Biochemist: The target is GDP-mannose pyrophosphatase from Rhodospirillaceae, and its sequence is: MAPPVRLLGRRPACENRVWRVDFDHIAADGVEVPNYLTMVPKGLRPDGIGGVSVLPVTADGFVLLRNYRHAVDAWLWELPRGFVDAGESAESAARRELEEEAGLTCDPADLVPLGFFYPEASTIRAKGALFAATRCRPAATPRDSEPGLGQPVTVSHDELARMLNDGEIEDASTAIACHRYFSVRP

The starting minibinder is: MKLSPEEQQEVLNDPPSAAAVERKLSILRGAFDNHGDIPWEELPEEQRQELVDAVFETVNYERIMRNR

Co-folded model of the target and the binder:
């Protein structure tokens, strides 16, 4: 379907190290908004991918991280994830985040795409790419150590299924990736 | 519900819901507080006001589009 809105111009409003805020000048049906606010991760790819999340799969099960998120004052079950770097492919970002946050690696052929999602389509001009990293093994480089990044925890298929059914996975990209992986069952 | 151009302008002149504004402001402030060199409260007042004004414009426009 054709967009109901015309983009008349786009200008940067401000930025920091990670984000750019744009004001879009848009018009529809006699209504004009000179400053429609959007937020753009600086590594945004031409295909609209701004970040990645990757579900690590090992011989012993699935690897999750127990991360602390200050904004919600809670520990959440999460996947390795992060922004794509400028000029980086989504696949390269997924393998990089897997190594940095979980200390794991996989062959490029074992990285299985699980599609996309929009974290916040009303405000953020980027989608996240989801992957499963199958046949994971320990990476040569130690994982990162950062505030709020917990230890990797391996859970069995049945335990992860239970966690999903009981609502214990509250992070959106984690829940979506896990459910999509179970649907594909490679 | 369909609105005339005059009615659309009247909706744009009304204050938007506090919840819709706060949702966007929360995301915006988080971008500065979690990833920025300068926290939201340390931004120049004029710059913060410009961003807040744009959030209000954005939320009001979304109200209009929802009625199409």
């Amino acid at each position: 379907m054709a967009p109901p809105v015309r983009l008349l111009g786009r200008r940067p409003a401000c930025e920091n190290r990670v984000w750019r805020v744009d004001f879009d000048h848009i018009a529809a049906d006699g209504v004009e908004v000179p400053n429609y606010l959007t937020m753009v991760p600086k590594g945004l790819r031409p295909d609209g991918i701004g970040g990645v999340s990757v579900l690590p799969v090992t011989a012993d099960g699935f690897v999750l991280l127990r991360n602390y998120r200050h904004a919600v004052d809670a520990w959440l079950w999460e996947l390795p994830r992060g922004f794509v770097d400028a000029g980086e492919s989504a696949e390269s970002a997924a393998r990089r985040e897997l190594e940095e946050e979980a200390g794991l690696t996989c062959d490029p052929a074992d990285l299985v795409p699980l599609g996309f999602f929009y974290p916040e389509a009303s405000t953020i001009r980027a989608k996240g790419a989801l992957f499963a990293a199958t046949r994971c093994r320990p990476a040569a480089t130690p994982r990162d150590s950062e505030p709020g990044l917990g230890q990797p925890v391996t859970v069995s298929h049945d335990e992860l299924a239970r966690m999903l059914n009981d609502g214990e996975i509250e992070d959106a990209s984690t829940a979506i990736a896990c459910h999509r992986y179970f649907s594909v069952r490679p | 519900m369909k609105l005339s151009p005059e009615e659309q302008q009247e909706v744009l002149n009304d204050p938007p819901s506090a919840a819709a504004v706060e949702r966007k402001l929360s995301i915006l402030r988080g971008a500065f507080d979690n990833h920025g060199d300068i926290p939201w409260e340390e931004l120049p007042e004029e710059q913060r006001q410009e961003l807040v004004d744009a959030v209000f414009e954005t939320v009001n426009y979304e109200r209009i589009m929802r009625n199409r």

Everything we say here about structure and binding is computed, and nothing has been measured at the bench.

Biochemist: The starting design is our first reference. On its helix 3, E50 forms a salt bridge with the target's R11 and rests on the target's F23, while A54 sits against the target's F23 and L37. Does E50D/A54Q make the binder–target association less stable?

Structural biologist: Yes, the association is predicted to be less stable, so the starting design remains the best so far. D50 only grazes the target's F23 and no longer reaches R11. Q54 lies against F23 and N35 but leaves L37. One plausible reason is that a polar glutamine suits this greasy spot less well than a small alanine, though the two replacements can't be separated.

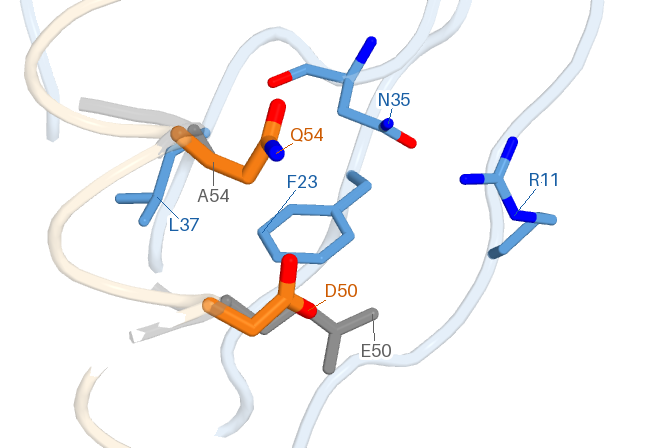
Close-up of E50D/A54Q near the target's R11, F23, N35 and L37, with old side chains gray, new ones orange and the target's residues blue. These views use one predicted model apiece and draw its polar contacts as dashes; the description keeps to bonds found in a majority of the models.

Biochemist: Next is K24E/L51R. K24, on helix 2, hydrogen-bonds through its side chain to the backbone of the target's S122 and also to T123. L51, on helix 3, nestles against the target's C14 and F23. My supervisor wants to know whether this is a better binder than the best design so far.

Structural biologist: No, it's predicted to be a much poorer binder, and it is dropped. The model can't place this version reliably, so there are no new contacts to describe. I'd infer that a charged arginine is a poor match for the nonpolar surface L51 covers, but K24E may share the blame.

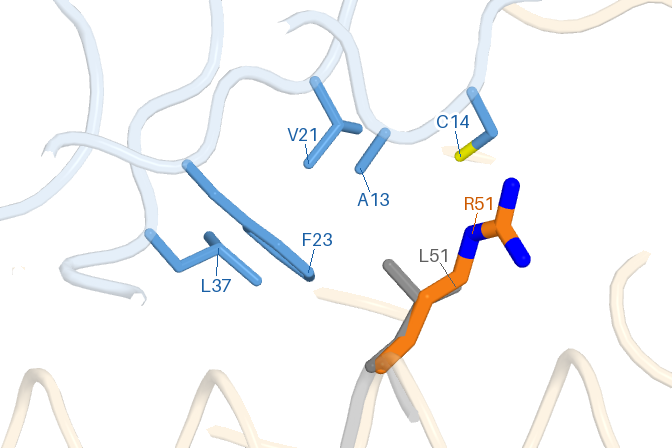
Close-up of L51R laid onto the earlier design's pose, near the target's A13, C14, V21, F23 and L37.

Biochemist: Now A31Q/E57V. A31, on helix 2, makes a backbone hydrogen bond to the target's N16 and touches W19. E57, on helix 3, lies along the target's V33, P34 and N35. I need something at least as good as the best design so far. Does this clear the bar?

Structural biologist: Yes, it's predicted to match it, without improving on it, so the reference stays the same. Q31 hydrogen-bonds to the target's W19 and lies over W19 and M39, while V57 keeps V33 and N35 but loses P34. The likely reading is that new contacts offset lost ones, including a hydrogen bond from the binder's H35 to W19.

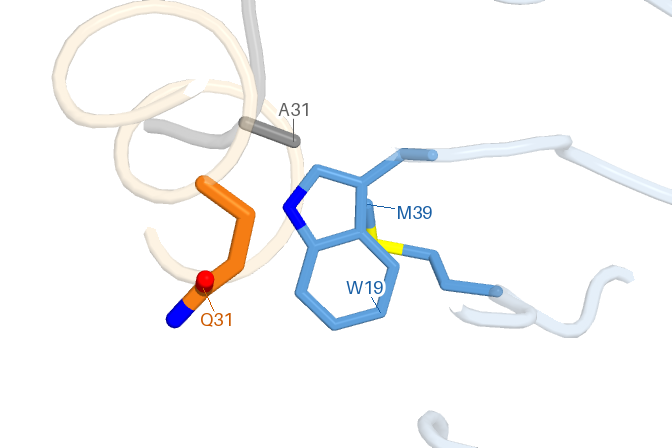
Close-up of A31Q near the target's W19 and M39.

Biochemist: What's the verdict on F32R/I64V? F32, on helix 2, presses on the target's C14. I64, on helix 3, only brushes V31.

Structural biologist: Unfavourable, with far weaker predicted binding, so neither replacement is kept. Again the modelled pose is too uncertain to read contacts from. Swapping an aromatic ring for a charged side chain at a nonpolar contact is the likelier problem, since I64V is a mild change, but the pair was only tested together.

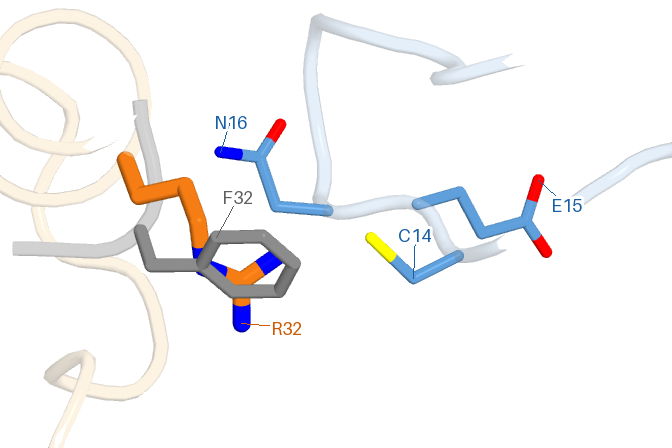
Close-up of F32R near the target's C14, E15 and N16.

Biochemist: A gentler change at the same place, then: F32Y, joined by E50K. F32 still rests on the target's C14, and E50 still pairs with R11 and touches F23. Does F32Y/E50K cost us anything in binding?

Structural biologist: Yes, some binding is predicted to be lost, and the best design so far stands. Y32 keeps its place against the target's C14, but K50 merely skims F23. The binder's R68 also lets go of the target's D29. At position 50, lysine puts a positive charge where glutamate faced the positive R11, which may contribute. The share due to F32Y is unknown.

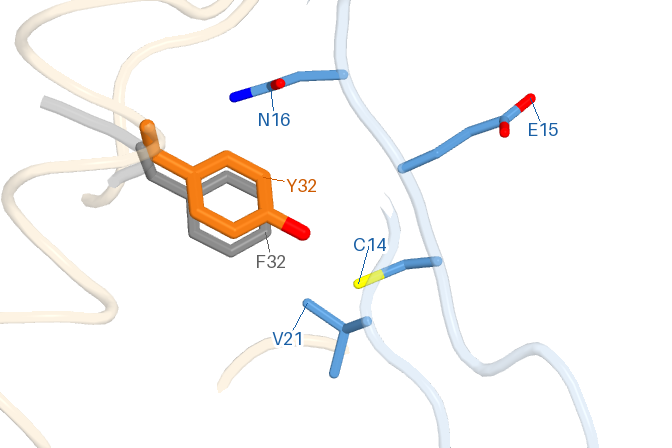
Close-up of F32Y near the target's C14, E15, N16 and V21.

Biochemist: I27A is a single replacement on helix 2. I27 covers the target's M39, E120 and T123. What is it likely to do to binding?

Structural biologist: Likely diminish it, and by a large margin in the prediction, so I27 stays. No trustworthy pose comes out of the model. Alanine keeps only a stub of the isoleucine side chain, so the probable cause is lost nonpolar contact. Here nothing else changed, so the effect belongs to this position.

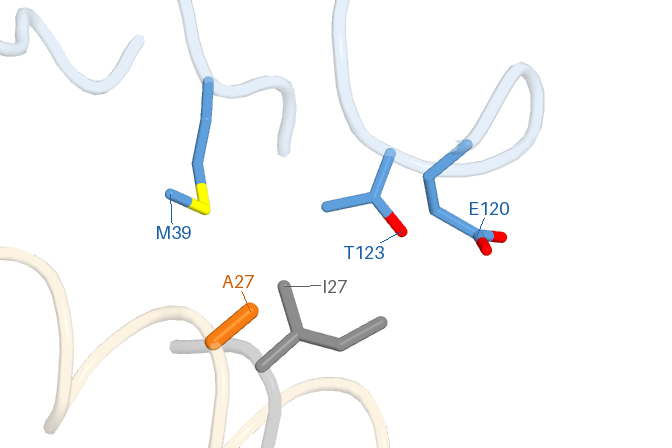
Close-up of I27A near the target's M39, E120 and T123.

Biochemist: Q47M/E62D changes two helix 3 positions. Q47 just brushes the target's A13 and C14, while E62 hydrogen-bonds to Y36 and lies against it. Does the pair make the association less stable?

Structural biologist: No, the association is predicted to become more stable, and this becomes the best design so far, carrying M47 and D62. M47 now sits firmly on the target's A13 and C14, and D62 keeps both of E62's contacts with Y36. The added nonpolar contact from methionine is a reasonable explanation, though the pair doesn't prove which replacement matters.

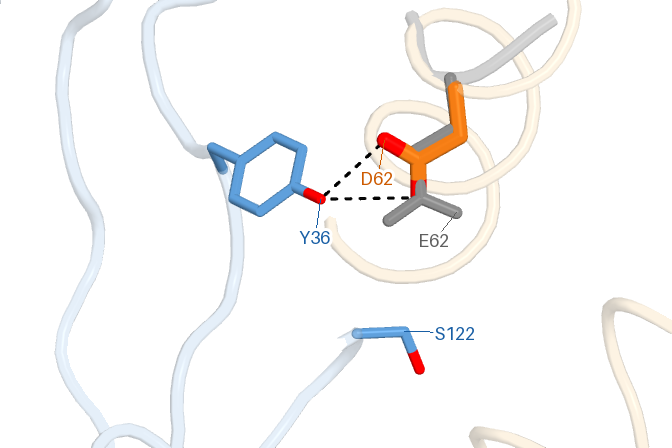
Close-up of E62D near the target's Y36 and S122.

Biochemist: From that design, L28Y/E50F. L28, on helix 2, rests on the target's M39. E50 has its salt bridge with R11 and its contact with F23. My supervisor's question again: is this a better binder than the best design so far?

Structural biologist: No, it's predicted to be far poorer, and both replacements are discarded. Y28 actually touches more of the target, namely V21, L37, M39 and T123, and F50 stays on F23. Contact alone therefore doesn't explain the drop. Tyrosine's extra bulk may disturb the neighbours, as M47 loses the target's A13 and F32 loses V21.

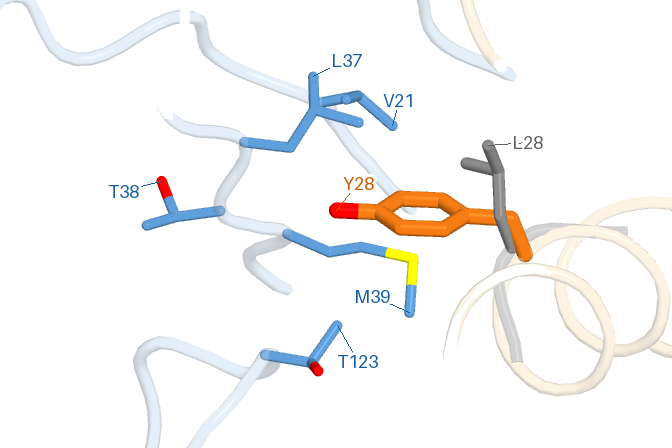
Close-up of L28Y near the target's V21, L37, T38, M39 and T123.

Biochemist: Back to position 27 with I27L alone. In the current best, I27 touches the target's E120. Is this variant at least as good?

Structural biologist: Yes, it's predicted to be about equal, so the best design so far doesn't change. L27 reaches the target's M39, E120 and T123. Leucine and isoleucine are similar in size and greasiness, which probably explains the tie.

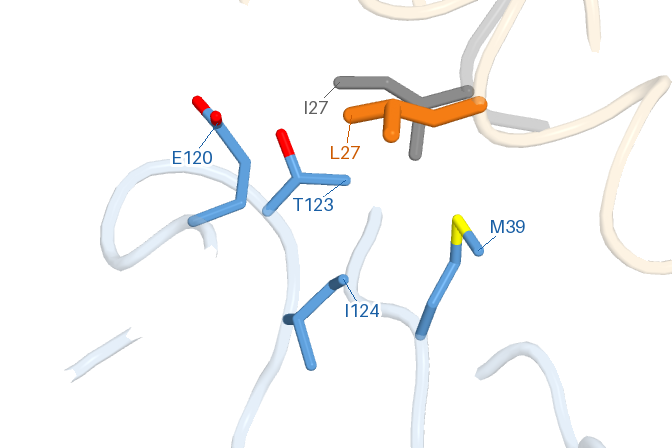
Close-up of I27L near the target's M39, E120, T123 and I124.

Biochemist: What's the verdict on I27L/Y61F? I27 is as before, and Y61, on helix 3, lies against the target's I26, V31, V33 and Y36.

Structural biologist: Favourable: predicted binding improves, and L27 and F61 are both carried forward. F61 keeps all of Y61's neighbours and adds the target's V5, while L27 touches E120 and T123. Since I27L alone was neutral, the gain points to Y61F, or to the two acting together. Losing a polar hydroxyl among mostly nonpolar residues is a likely reason.

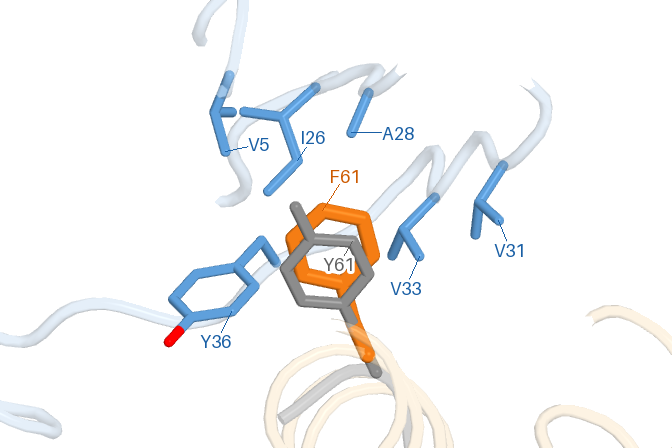
Close-up of Y61F near the target's V5, I26, A28, V31, V33 and Y36.

Biochemist: A19I is odd, because A19, on helix 2, has no steady contact with the target. Does it cost us anything?

Structural biologist: No, it's predicted to gain binding, and I19 joins the best design so far. I19 doesn't touch the target either. Elsewhere, the binder's M1 gains a backbone-to-backbone hydrogen bond with the target's E32, while K24 loses a bond to S122 and E57 leaves P34. These contacts don't really explain the gain.

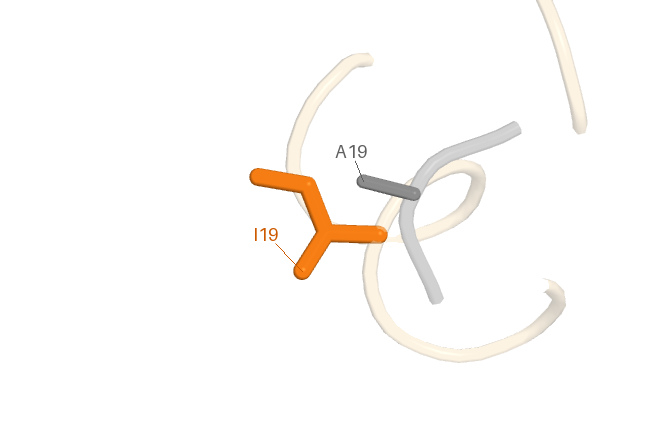
Close-up of A19I, with no target residue close enough to be drawn.

Biochemist: M1Y alters that very end of the chain, where M1 holds the backbone of the target's E32 through its own backbone. What is it likely to do?

Structural biologist: Likely nothing: predicted binding is about the same, so M1 remains. Y1 gives up the bond to E32 and rests on the target's P34 instead. Presumably the new contact makes up for the lost one.

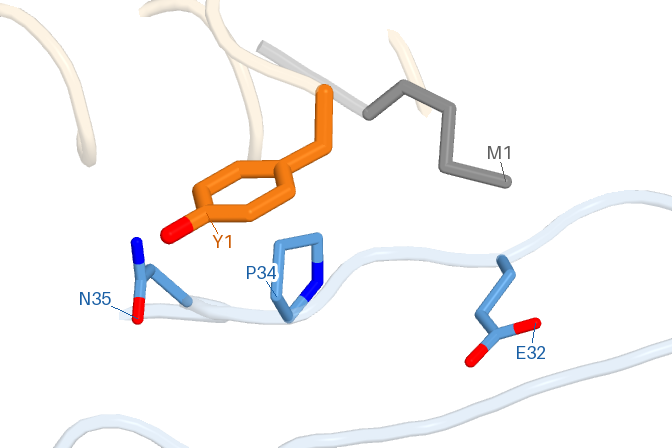
Close-up of M1Y near the target's E32, P34 and N35.

Biochemist: K24F/R68Y, next. K24's side chain bonds to the backbone of the target's S122 and to T123. R68, in the loop at the end of the chain, bonds through its side chain to the backbone of D29. Is the association less stable with both replaced?

Structural biologist: Yes, it's predicted to be much less stable, and the best design so far is kept. F24 lies on the target's L37 and T123, and Y68 on P4, A28 and D29. The rings find surface to touch, but phenylalanine's side chain can't hydrogen-bond as lysine's does, which may be what hurts. R68Y could also contribute.

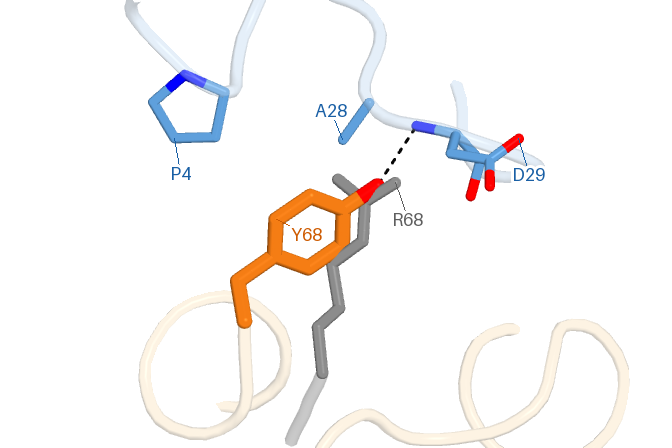
Close-up of R68Y near the target's P4, A28 and D29, with the old binder laid onto the new pose.

Biochemist: L28G tests position 28 by itself. L28 covers the target's L37 and M39. Is this a better binder than the best design so far?

Structural biologist: No, it's predicted to be a far poorer one, so L28 stays. G28 hardly meets the target's M39 and loses L37. Glycine has no side chain to fill the space, the simplest explanation for so large a drop.

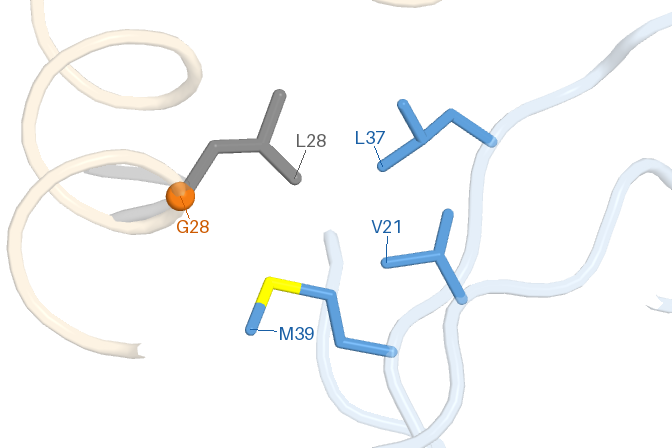
Close-up of L28G near the target's V21, L37 and M39.

Biochemist: V59A/D62E, both on helix 3. V59 has no steady contact with the target, and D62 hydrogen-bonds to Y36 and rests on it. Does it clear the bar of the best design so far?

Structural biologist: It falls well short in the prediction, and both replacements are rejected. E62 keeps the same contacts with the target's Y36, and A59 still touches nothing there. The only listed loss is M1's bond to E32, which M1Y gave up without harm, so the contacts leave the size of this drop unexplained.

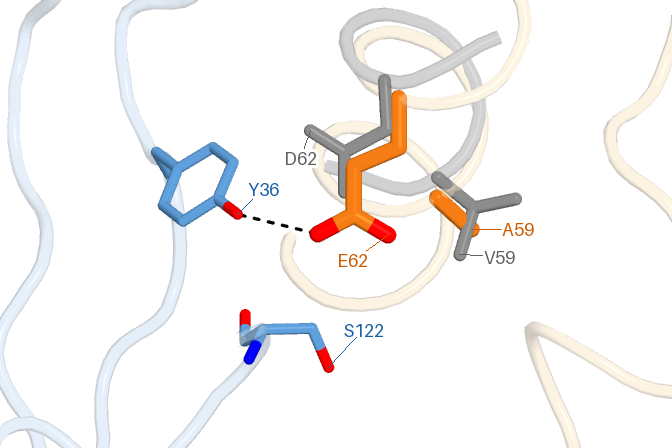
Close-up of V59A/D62E near the target's Y36 and S122.

Biochemist: What's the verdict on F32L/I38M? F32 now covers the target's C14, E15, N16 and V21, and I38, in the loop after helix 2, just brushes E15.

Structural biologist: Unfavourable, with weaker predicted binding, so F32 and I38 remain. L32 keeps only a backbone hydrogen bond to the target's N16, and M38 lightly meets E15 and N16. Leucine lacks the broad aromatic ring, a likely cause, though I38M came along with it.

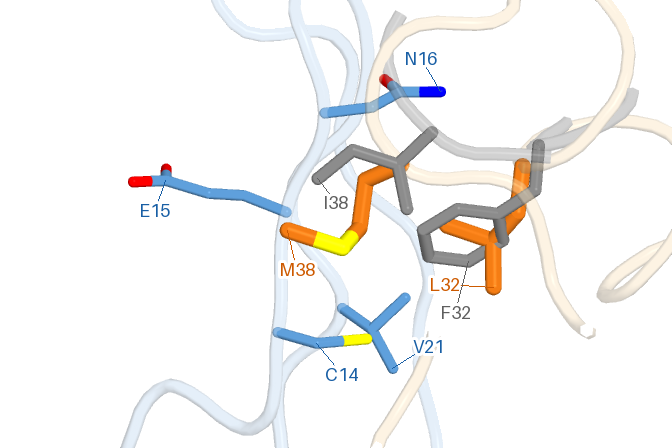
Close-up of F32L/I38M near the target's C14, E15, N16 and V21.

Biochemist: E50Q, alone this time. In the current best, E50 rests on the target's F23 and no longer pairs with R11. Any cost?

Structural biologist: No cost; binding is predicted to hold, without a gain, so E50 is left in place. Q50 only skims F23. Glutamine is close to glutamate in size but uncharged, which suggests the charge matters little here.

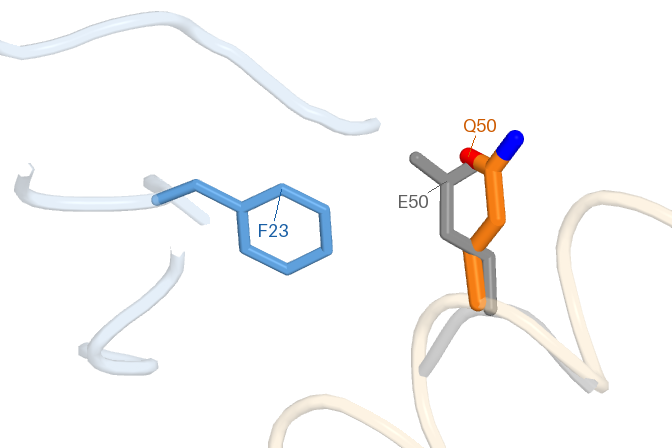
Close-up of E50Q near the target's F23.

Biochemist: And A31Y? A31 makes its backbone hydrogen bond to the target's N16 and touches W19. What is the likely effect?

Structural biologist: Likely to diminish binding, by the prediction, so A31 stays. Y31 touches the target's W19, M39, E120 and I124, and its backbone bonds to W19. Yet the binder's R23 loses its salt bridge with E120, and L27 leaves T123. The large side chain probably crowds out better contacts nearby.

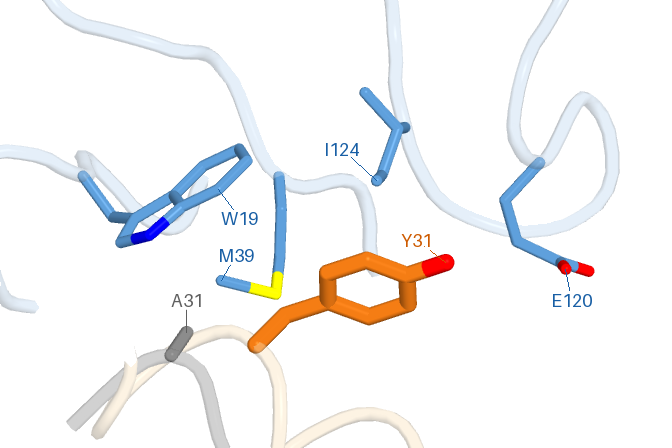
Close-up of A31Y near the target's W19, M39, E120 and I124.

Biochemist: Which design is the overall best, then?

Structural biologist: The one carrying A19I, I27L, Q47M, Y61F and E62D, predicted to bind far better than the starting design. Its sequence is: MKLSPEEQQEVLNDPPSAIAVERKLSLLRGAFDNHGDIPWEELPEEMRQELVDAVFETVNFDRIMRNR

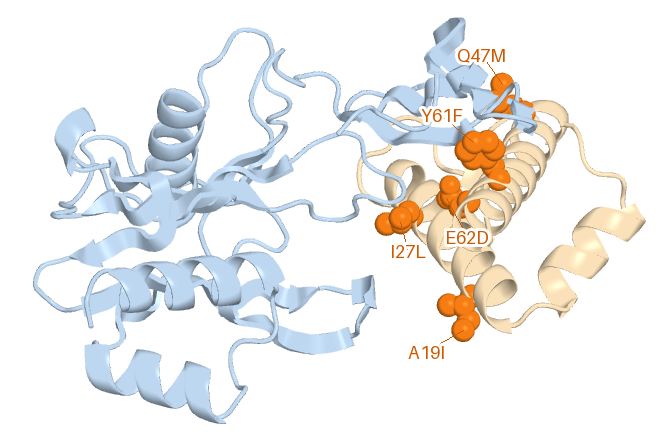
The whole final complex, with the target pale blue, the binder pale orange and the side chains that differ from the start as orange spheres.

Biochemist: What does this target want from a binder?

Structural biologist: The predictions favor a greasy core with a polar rim. On helix 2, position 27 needs a branched nonpolar side chain, leucine or isoleucine, over the target's M39, E120 and T123. Position 28 favors leucine against L37 and M39. Cutting either back, to alanine or glycine, was heavily penalized. Position 32 favors phenylalanine near C14 and V21; arginine, tyrosine and leucine all did worse, though always with a second replacement.

On helix 3, phenylalanine at 61 suits the patch of I26, V31, V33 and Y36, and methionine at 47 probably helps over A13 and C14. Leucine at 51 faces C14 and F23, where arginine looks risky.

Around the rim, K24 bonds to S122 and T123, and both designs replacing it fell far, each with a partner change. R23 pairs with E120, and D62 meets Y36; neither role has been isolated.

Avoid charge in the core and a bulky tyrosine at 31. Position 1 tolerates tyrosine, and position 50 tolerates glutamine. Finally, don't judge by contact alone: I19 helps without touching the target, while Y28 and Y31 gain contacts in designs predicted to bind worse.